A phenylalanine on a helix of the target, an Hpt domain-containing protein from Geobacteraceae, is the landmark of this binding site. Both chains of the starting antibody Fv gather around its ring and reach from there along the helix and into nearby loops. Every structure here is a model, and every verdict on binding is a prediction drawn from it, not a measurement.

Target: MKNAEKSDRIVVQVDAEIQEAIPFFLELRKKNIAEIMTALNDKDYDQVKRLGHNIKGSGGSYGFDEVSRIGLDLETAALEQNDNAMRNLTGELEDYLARVEIVYV

Starting design: VH: QVQLQQPGAELVRPGASVKLSCKASGYTFTDHPINWFKQRPDQGLEWIGRIIPRRGTAHYNQKFKDKAILTVDRSSSTAYMQLSSLTSEDSAVYYCTRIDYLGYDGKLESYWGQGTSVTVSS VL: DVVMTQTPLSLPVSLGDQASISCRSSQTLDLDDLGSFLHWYLQKPGQSPKLLIYKASDRASGVPDRFSGSGSGTDFTLKISRVEAEDLGVYFCSQGLKLPYTFGGGTKLEIK

Predicted structure:
Amino acid sequence: MKNAEKSDRIVVQVDAEIQEAIPFFLELRKKNIAEIMTALNDKDYDQVKRLGHNIKGSGGSYGFDEVSRIGLDLETAALEQNDNAMRNLTGELEDYLARVEIVYV
Amino acid sequence: QVQLQQPGAELVRPGASVKLSCKASGYTFTDHPINWFKQRPDQGLEWIGRIIPRRGTAHYNQKFKDKAILTVDRSSSTAYMQLSSLTSEDSAVYYCTRIDYLGYDGKLESYWGQGTSVTVSS
Amino acid sequence: DVVMTQTPLSLPVSLGDQASISCRSSQTLDLDDLGSFLHWYLQKPGQSPKLLIYKASDRASGVPDRFSGSGSGTDFTLKISRVEAEDLGVYFCSQGLKLPYTFGGGTKLEIK
């Protein structure tokens, strides 16, 4: 990756008190992406709604407000059965998780 | 293969300081935190603190905040813990560790140095 | 600090026995949908601790399936279905949820 530590990273400041939990949080969100894509391929929008709801509730406590925003938008898109929006939001989540850099404070 | 090398023993005098080393190999040193633990035979294990090698920042158990200083030398892939004002209470085995939080399969691994036995005696 | 209480302190067994070790924490170790931040280690004589179980029930890499962990909240159990000679040593539980990380006092698994 060229110059990854400069323009391509999203810095998230996280309380060192919860540092042990953060890798598990991030891995679970990556598993959610795979689950959402499977649900989308099956047109199971109720499952996308449930996953979006869980993602929405998860991010703020750890300093990942963008994860919570995407979760809310996924939940909304699932209620509207907007397949394209759900796919775009899932890609956005994947890109975010690939770019995040944790700074413990 | 991941390895954390520590010297086996240090004999030191009361009131002195000692700087314990932890030489990392087999991985990218700056990608993983290093934790330090103290173990006395009748006191079990105590977490001393953690250092983030990329930034050199450390977080401490308040119990050890005036006792231990964690540092790194990135060029030699080595973490250090300096213990100051040594007393008999500091006689213990000290471990450095790297705990991997995930492979793809979600399994956690831990890597421990062999430990440095510090003996504080007159 | 979160206090971790292990029982028993000493657990004499014969090879092939089942063994069960209990760990209780002074506050919940559960965090949201992430599970319980309770870990088990084995320390053999003259060796450094080795992680066996993390997050209450997940086996670390290379740990045989005769080791199992269970529990949530404040009450946790480590079970060994058939004790082998290589399993002898001192077992510690630890919590990784609240700083400082804390450990139980240990359970020595030894031959009767």

Antibody residues carry H: for the heavy chain or L: for the light chain, and target residues have no prefix. Numbering is sequential along each chain. Each mutant is made from, and compared with, the best design so far, called the reference.

Suppose L:Gly96→Arg is introduced in CDR-L3, where the glycine just brushes Glu20 on the target helix. What happens to binding?

Result: Predicted binding decreases, and the starting design remains the reference. The mutant cannot be placed reliably on the target. Arginine looks like a natural partner for glutamate, but its long side chain may be unable to pair here without disturbing its neighbours.

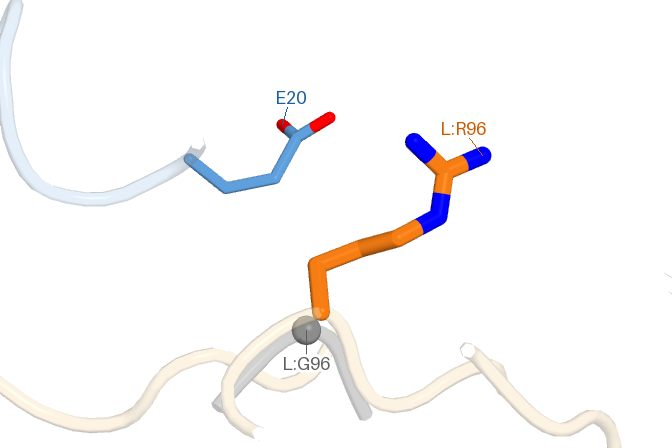
L:Gly96→Arg beside Glu20, with the old side chain in gray, the new one in orange and target residues in blue. These views use one predicted model apiece and draw its polar contacts as dashes; some don't hold up in repeat predictions, and the text doesn't count them.

L:Leu34 in CDR-L1 rests against Phe25 and Tyr62. Could you say whether L:Leu34→Phe is a favourable change?

Result: No, it is predicted to be unfavourable and is dropped. Its contacts are uncertain, but a larger, flat ring may fit between these aromatic residues less well than a branched leucine.

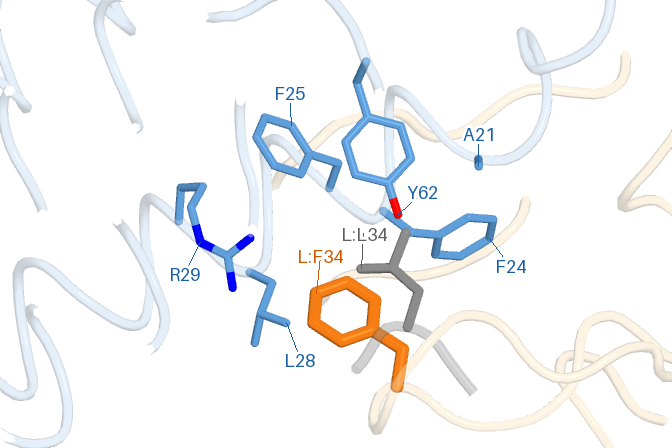
L:Leu34→Phe overlaid on the earlier pose, near Phe24, Phe25, Leu28 and Tyr62.

L:Tyr101 in CDR-L3 makes only glancing contact with Glu20. Does L:Tyr101→Phe strengthen the hold on the target?

Result: No, modelled binding gets weaker, so the tyrosine stays. The mutation removes only a hydroxyl, which suggests that this polar group is useful, although there is no dependable structure of the mutant to show why.

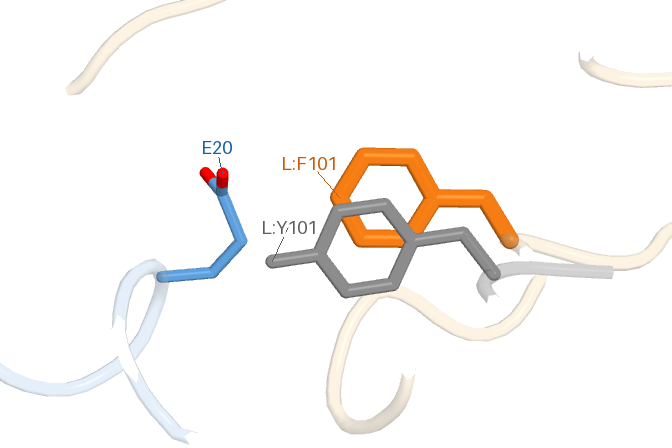
L:Tyr101→Phe beside Glu20.

L:Asp33 in CDR-L1 lies against Leu28 and forms a salt bridge with Arg29. What does L:Asp33→Trp do to binding?

Result: It weakens predicted binding and is not kept. Where the tryptophan would sit is unclear. The likely cost is the charge pair with Arg29, which a bulky neutral ring cannot reproduce.

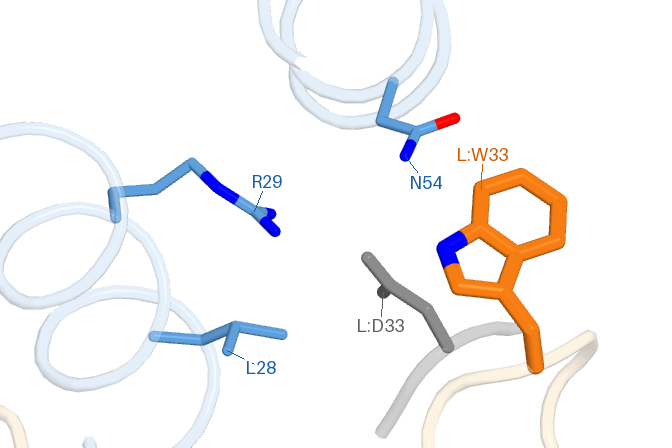
L:Asp33→Trp overlaid on the earlier pose, with Leu28, Arg29 and Asn54.

L:Leu99 in CDR-L3 touches Glu17 in a target loop and hydrogen-bonds to it through its own backbone. If L:Leu99→Tyr is introduced, what happens to binding?

Result: Computed binding decreases, and the reference stands. No trustworthy pose emerges. One possibility is that the tyrosine puts its hydroxyl where it loses water without gaining a partner.

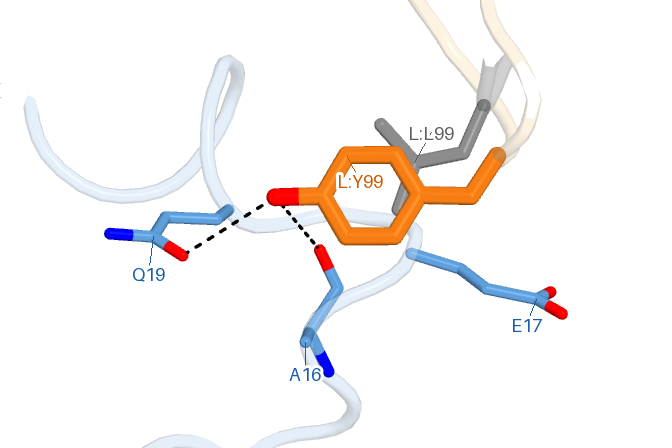
L:Leu99→Tyr with Ala16, Glu17 and Gln19.

L:Leu31 in CDR-L1 leans on Tyr62. Would L:Leu31→Gly be a favourable change?

Result: No, the prediction is unfavourable, and the leucine is retained. The new arrangement is unresolved, but glycine removes the side chain and adds flexibility, so it may loosen a loop that supplies much of the interface.

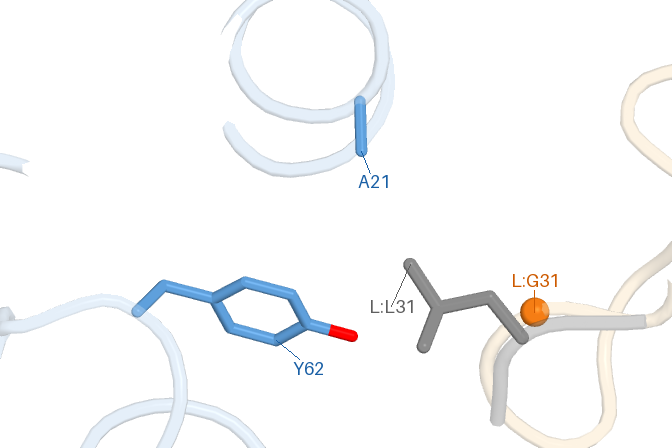
L:Leu31→Gly overlaid on the earlier pose, with Ala21 and Tyr62.

Next along that loop, L:Asp32 hydrogen-bonds to Tyr62. Does L:Asp32→Tyr strengthen the binder's grip?

Result: No, binding is predicted to get weaker, and the mutant is set aside. Without a reliable pose, the cause stays open. The large ring may crowd the target loop, so the loss of the aspartate need not be to blame.

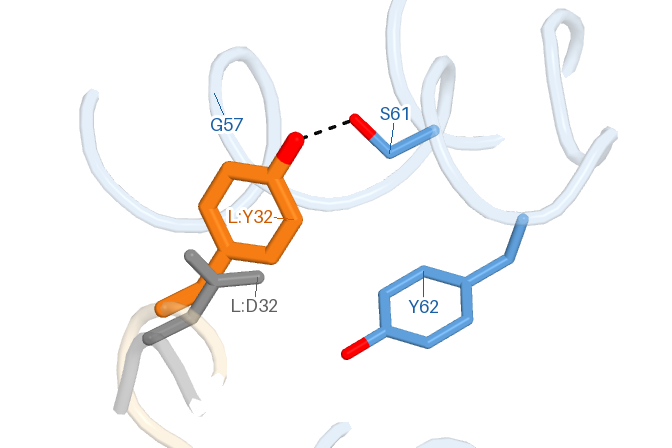
L:Asp32→Tyr with Gly57, Ser61 and Tyr62.

What does H:Leu108→Met/L:Leu34→Glu/L:Tyr54→Asn/L:Leu97→Ile do to binding? In the reference, H:Leu108 in CDR-H3 grazes Phe24, and the framework residue L:Tyr54 presses against it. L:Leu34 contacts Phe25 and Tyr62, while L:Leu97 in CDR-L3 just reaches Glu17.

Result: It weakens modelled binding, and the set is discarded. The new contacts cannot be assigned. Putting a charge among aromatic rings and taking a ring away from Phe24 are both plausible costs, but this mutant isolates neither.

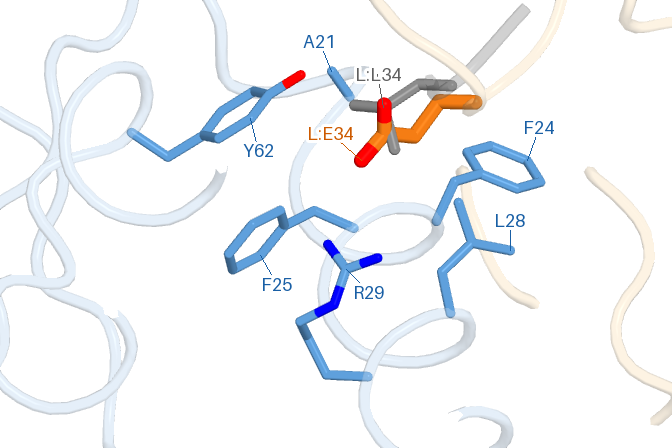
L:Leu34→Glu near Phe24, Phe25, Leu28 and Tyr62.

H:Leu102 in CDR-H3 lies across Phe24 and Glu27. With H:Leu102→His in place, what happens to binding?

Result: Predicted binding decreases, so the leucine stays. The model gives no firm placement, but the more polar histidine is probably a poorer cover for Phe24.

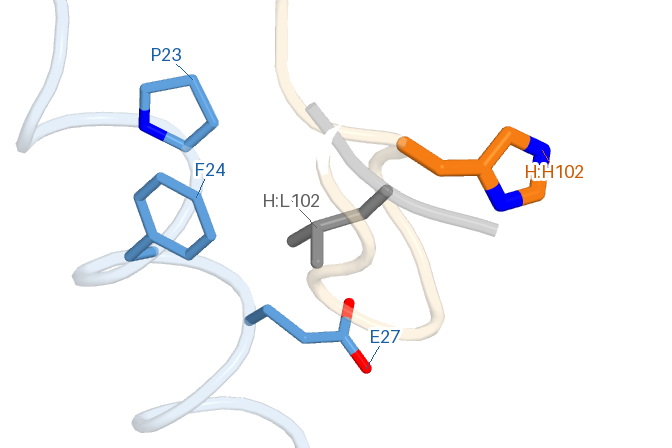
H:Leu102→His overlaid on the earlier pose, with Pro23, Phe24 and Glu27.

Could you say whether L:Leu99→Phe is favourable, given that the leucine packs against Glu17 and makes a backbone hydrogen bond to it?

Result: Yes, it is predicted to be favourable, and this mutant becomes the reference. The ring contacts both Ala16 and Glu17. The old backbone bond is absent from this model, but L:Tyr101 gains a hydrogen bond to the backbone of Glu17. Broader packing on the loop is the likely benefit, and the contrast with tyrosine at this position points to the hydroxyl as that mutant's problem.

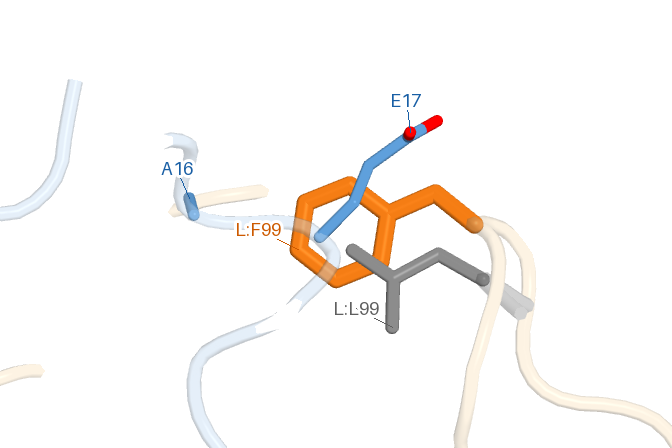
L:Leu99→Phe with Ala16 and Glu17.

Does H:Arg50→Gln/H:Tyr101→Gln/L:Leu34→Pro/L:Tyr54→Asp strengthen the hold on the target? H:Arg50 in CDR-H2 hydrogen-bonds to Gln19 and the backbone of Ala16, and H:Tyr101 in CDR-H3 covers Glu20, Pro23 and Phe24. L:Leu34 meets Phe25, and L:Tyr54 meets Phe24.

Result: No, computed binding gets far weaker, and the reference is unchanged. No credible pose is found. The set probably strips away both polar anchoring and hydrophobic packing, and proline may distort CDR-L1, but each mutation's share is unknown.

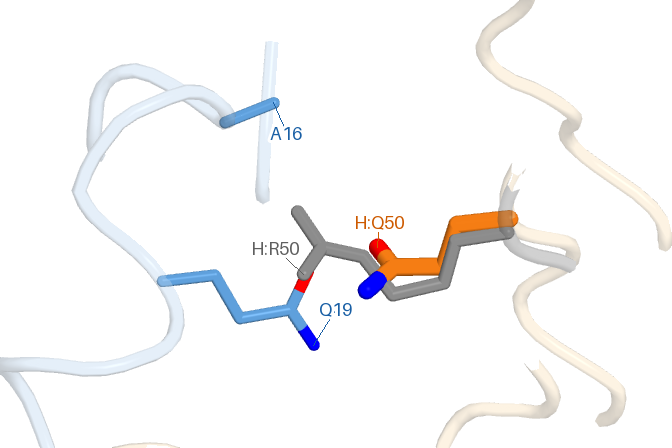
H:Arg50→Gln overlaid on the earlier pose, with Ala16 and Gln19.

What does H:Ile52→Val/H:Arg55→Ile/L:Asp32→Met/L:Leu97→Ala do to binding? In CDR-H2, H:Ile52 skims Gln19 and Tyr104, and H:Arg55 skims Val103. L:Asp32 hydrogen-bonds to Tyr62, and L:Leu97 lightly touches Glu17 and Ile18.

Result: Nothing notable; predicted binding holds steady, and the set is not adopted. L:Met32 trades the hydrogen bond for packing against Ser58 and Tyr62. H:Val52 and L:Ala97 remain marginal, and H:Ile55 has no lasting contact. Elsewhere, L:Lys98 settles against Glu17, while H:Tyr101 loses its packing with Glu20, L:Leu31 its packing with Tyr62, and L:Tyr101 its bond to Glu17. Gains and losses may cancel.

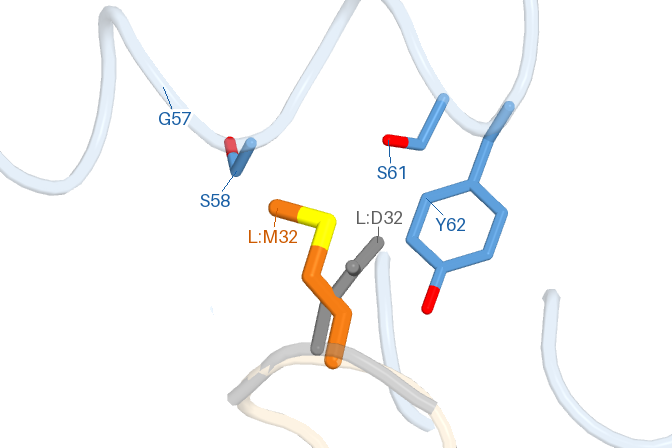
L:Asp32→Met with Gly57, Ser58, Ser61 and Tyr62.

Suppose L:Leu97→Ile is introduced alone, where the leucine brushes Glu17 and Ile18. What happens to binding?

Result: Predicted binding increases, making this the reference. Isoleucine touches the same residues just as lightly, but L:Lys98 gains a salt bridge with Glu17, L:Tyr101 packs against Glu17, and H:Ile52 meets Tyr104. H:Leu102 loses its packing with Pro23. Branching nearer the backbone may shape CDR-L3 so that its neighbours engage better. The same mutation was part of an unfavourable set earlier, which shows how a group can hide a useful member.

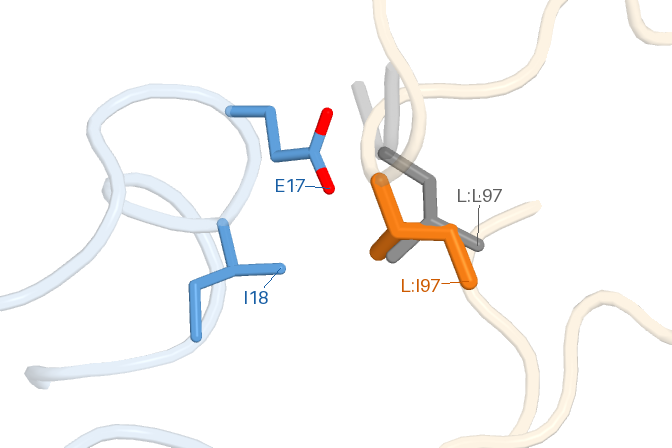
L:Leu97→Ile with Glu17 and Ile18.

L:Phe37 in CDR-L1 sits against Glu20, Ala21 and Phe24. Is L:Phe37→Tyr a favourable change?

Result: No, it is predicted to be strongly unfavourable, and the phenylalanine stays. The mutant has no dependable pose. Such a large penalty for one hydroxyl suggests that the ring fits snugly against the helix, with no room or partner for a polar tip.

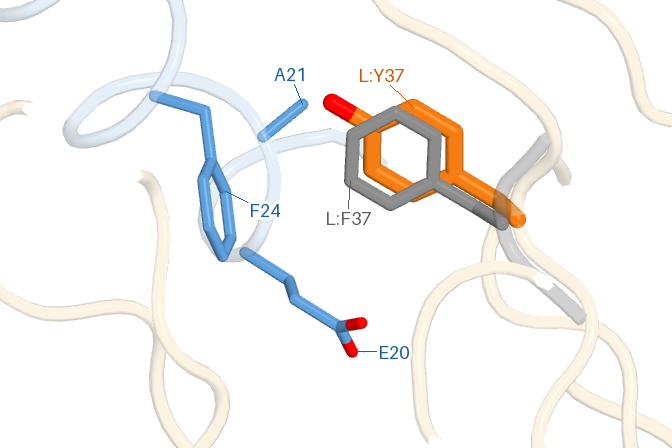
L:Phe37→Tyr overlaid on the earlier pose, with Glu20, Ala21 and Phe24.

H:Ser110 in CDR-H3 has no persistent contact with the target. Does H:Ser110→Asp strengthen binding?

Result: Yes, it strengthens modelled binding and is carried forward. The aspartate also stays clear of the target, and L:Leu34 loses its packing with Leu28. These contacts do not explain the gain.

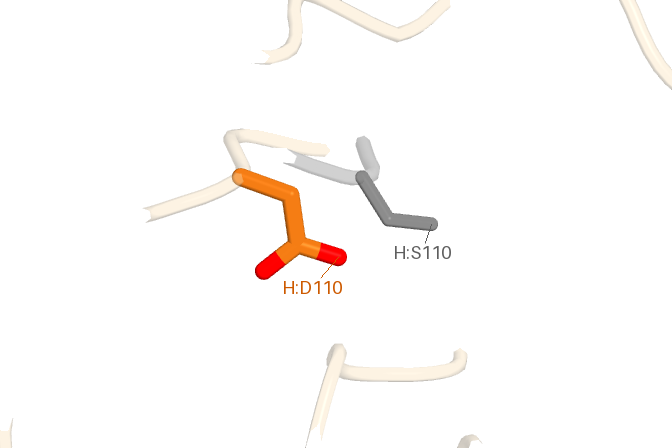
H:Ser110→Asp, with no target residue near enough to draw.

What does H:Arg54→Lys/H:Arg55→Tyr/H:Glu109→Tyr/L:Asp32→Gly do to binding? H:Arg54 in CDR-H2 and H:Glu109 in CDR-H3 make no sustained target contact. In the current reference, H:Arg55 forms a salt bridge with Glu101 on a target strand, and L:Asp32 hydrogen-bonds to Tyr62.

Result: It strengthens predicted binding, and the whole set enters the reference. H:Lys54 and H:Tyr109 remain off the target, H:Tyr55 only grazes Glu101, and L:Gly32 only grazes Tyr62. The salt bridge and hydrogen bond appear dispensable in this combination. A change in loop shape might help, but the contacts offer no explanation, and no single mutation can take the credit.

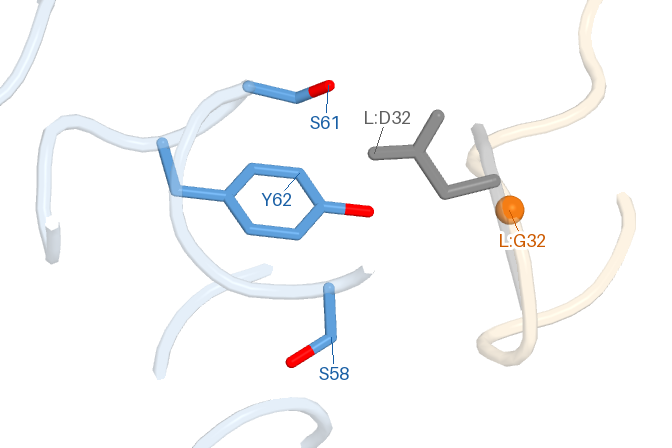
L:Asp32→Gly with Ser58, Ser61 and Tyr62.

L:Gly96 now makes faint contact with Glu17 and Glu20. If L:Gly96→Glu is introduced, what happens to binding?

Result: Computed binding stays about the same, and the glycine is kept. The glutamate lies close to the like charge of Glu20, and L:Lys98 loses its salt bridge with Glu17. New packing between H:Leu108 and Glu20 may offset these costs. Since glutamate is tolerated where arginine is not, charge pairing alone is a poor guide here.

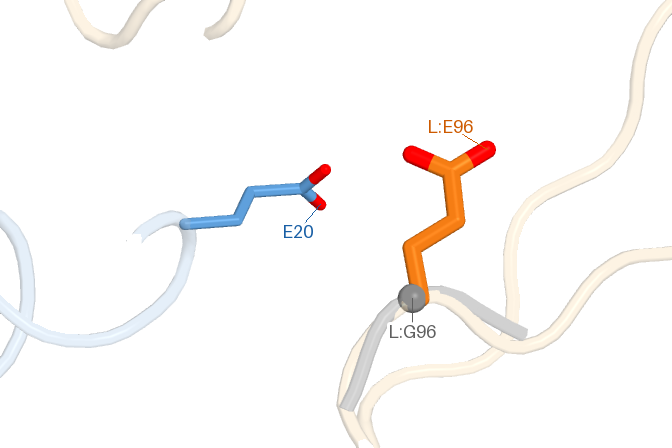
L:Gly96→Glu beside Glu20.

The best design overall carries H:Arg54→Lys/H:Arg55→Tyr/H:Glu109→Tyr/H:Ser110→Asp/L:Asp32→Gly/L:Leu97→Ile/L:Leu99→Phe. It is predicted to bind far better than the starting design, and its interface is modelled with confidence.

Final design: VH: QVQLQQPGAELVRPGASVKLSCKASGYTFTDHPINWFKQRPDQGLEWIGRIIPKYGTAHYNQKFKDKAILTVDRSSSTAYMQLSSLTSEDSAVYYCTRIDYLGYDGKLYDYWGQGTSVTVSS VL: DVVMTQTPLSLPVSLGDQASISCRSSQTLDLGDLGSFLHWYLQKPGQSPKLLIYKASDRASGVPDRFSGSGSGTDFTLKISRVEAEDLGVYFCSQGIKFPYTFGGGTKLEIK

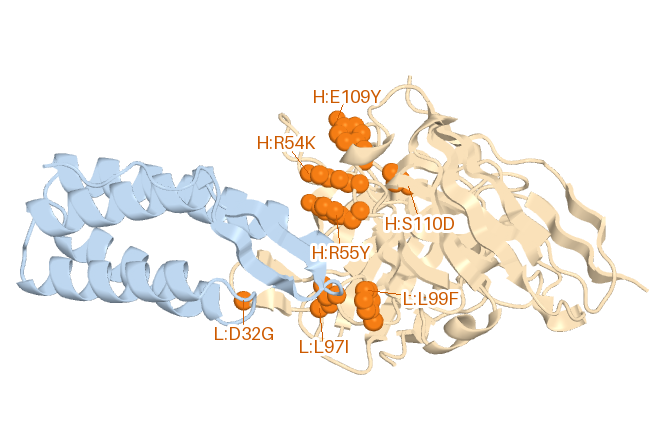
The whole final complex, with the target in pale blue, the binder in pale orange and side chains that differ from the start as orange spheres.

The predictions favour a binder that surrounds Phe24 with nonpolar surface, supplied by L:Phe37, L:Tyr54, H:Leu102 and H:Leu108, with L:Lys55 alongside. In CDR-L1, they favour keeping L:Leu34 against Phe25, Leu28 and Tyr62, L:Leu31 beside Tyr62, and the acidic L:Asp33 opposite Arg29. Polar anchors come from H:Arg50 at Ala16 and Gln19 and from L:His39 at Glu20, although neither is tested alone.

At the Ala16 and Glu17 loop, the preferred CDR-L3 combines a plain aromatic ring at L:Phe99, a branched L:Ile97, a positive L:Lys98 and the hydroxyl of L:Tyr101. Residues with no steady target contact can help too, as H:Asp110 does.

The predictions disfavour a hydroxyl on L:Phe99 and especially on L:Phe37, large rings in place of L:Gly32, L:Asp33 or L:Leu34, arginine in place of L:Gly96, and more polar replacements for the hydrophobic residues around Phe24.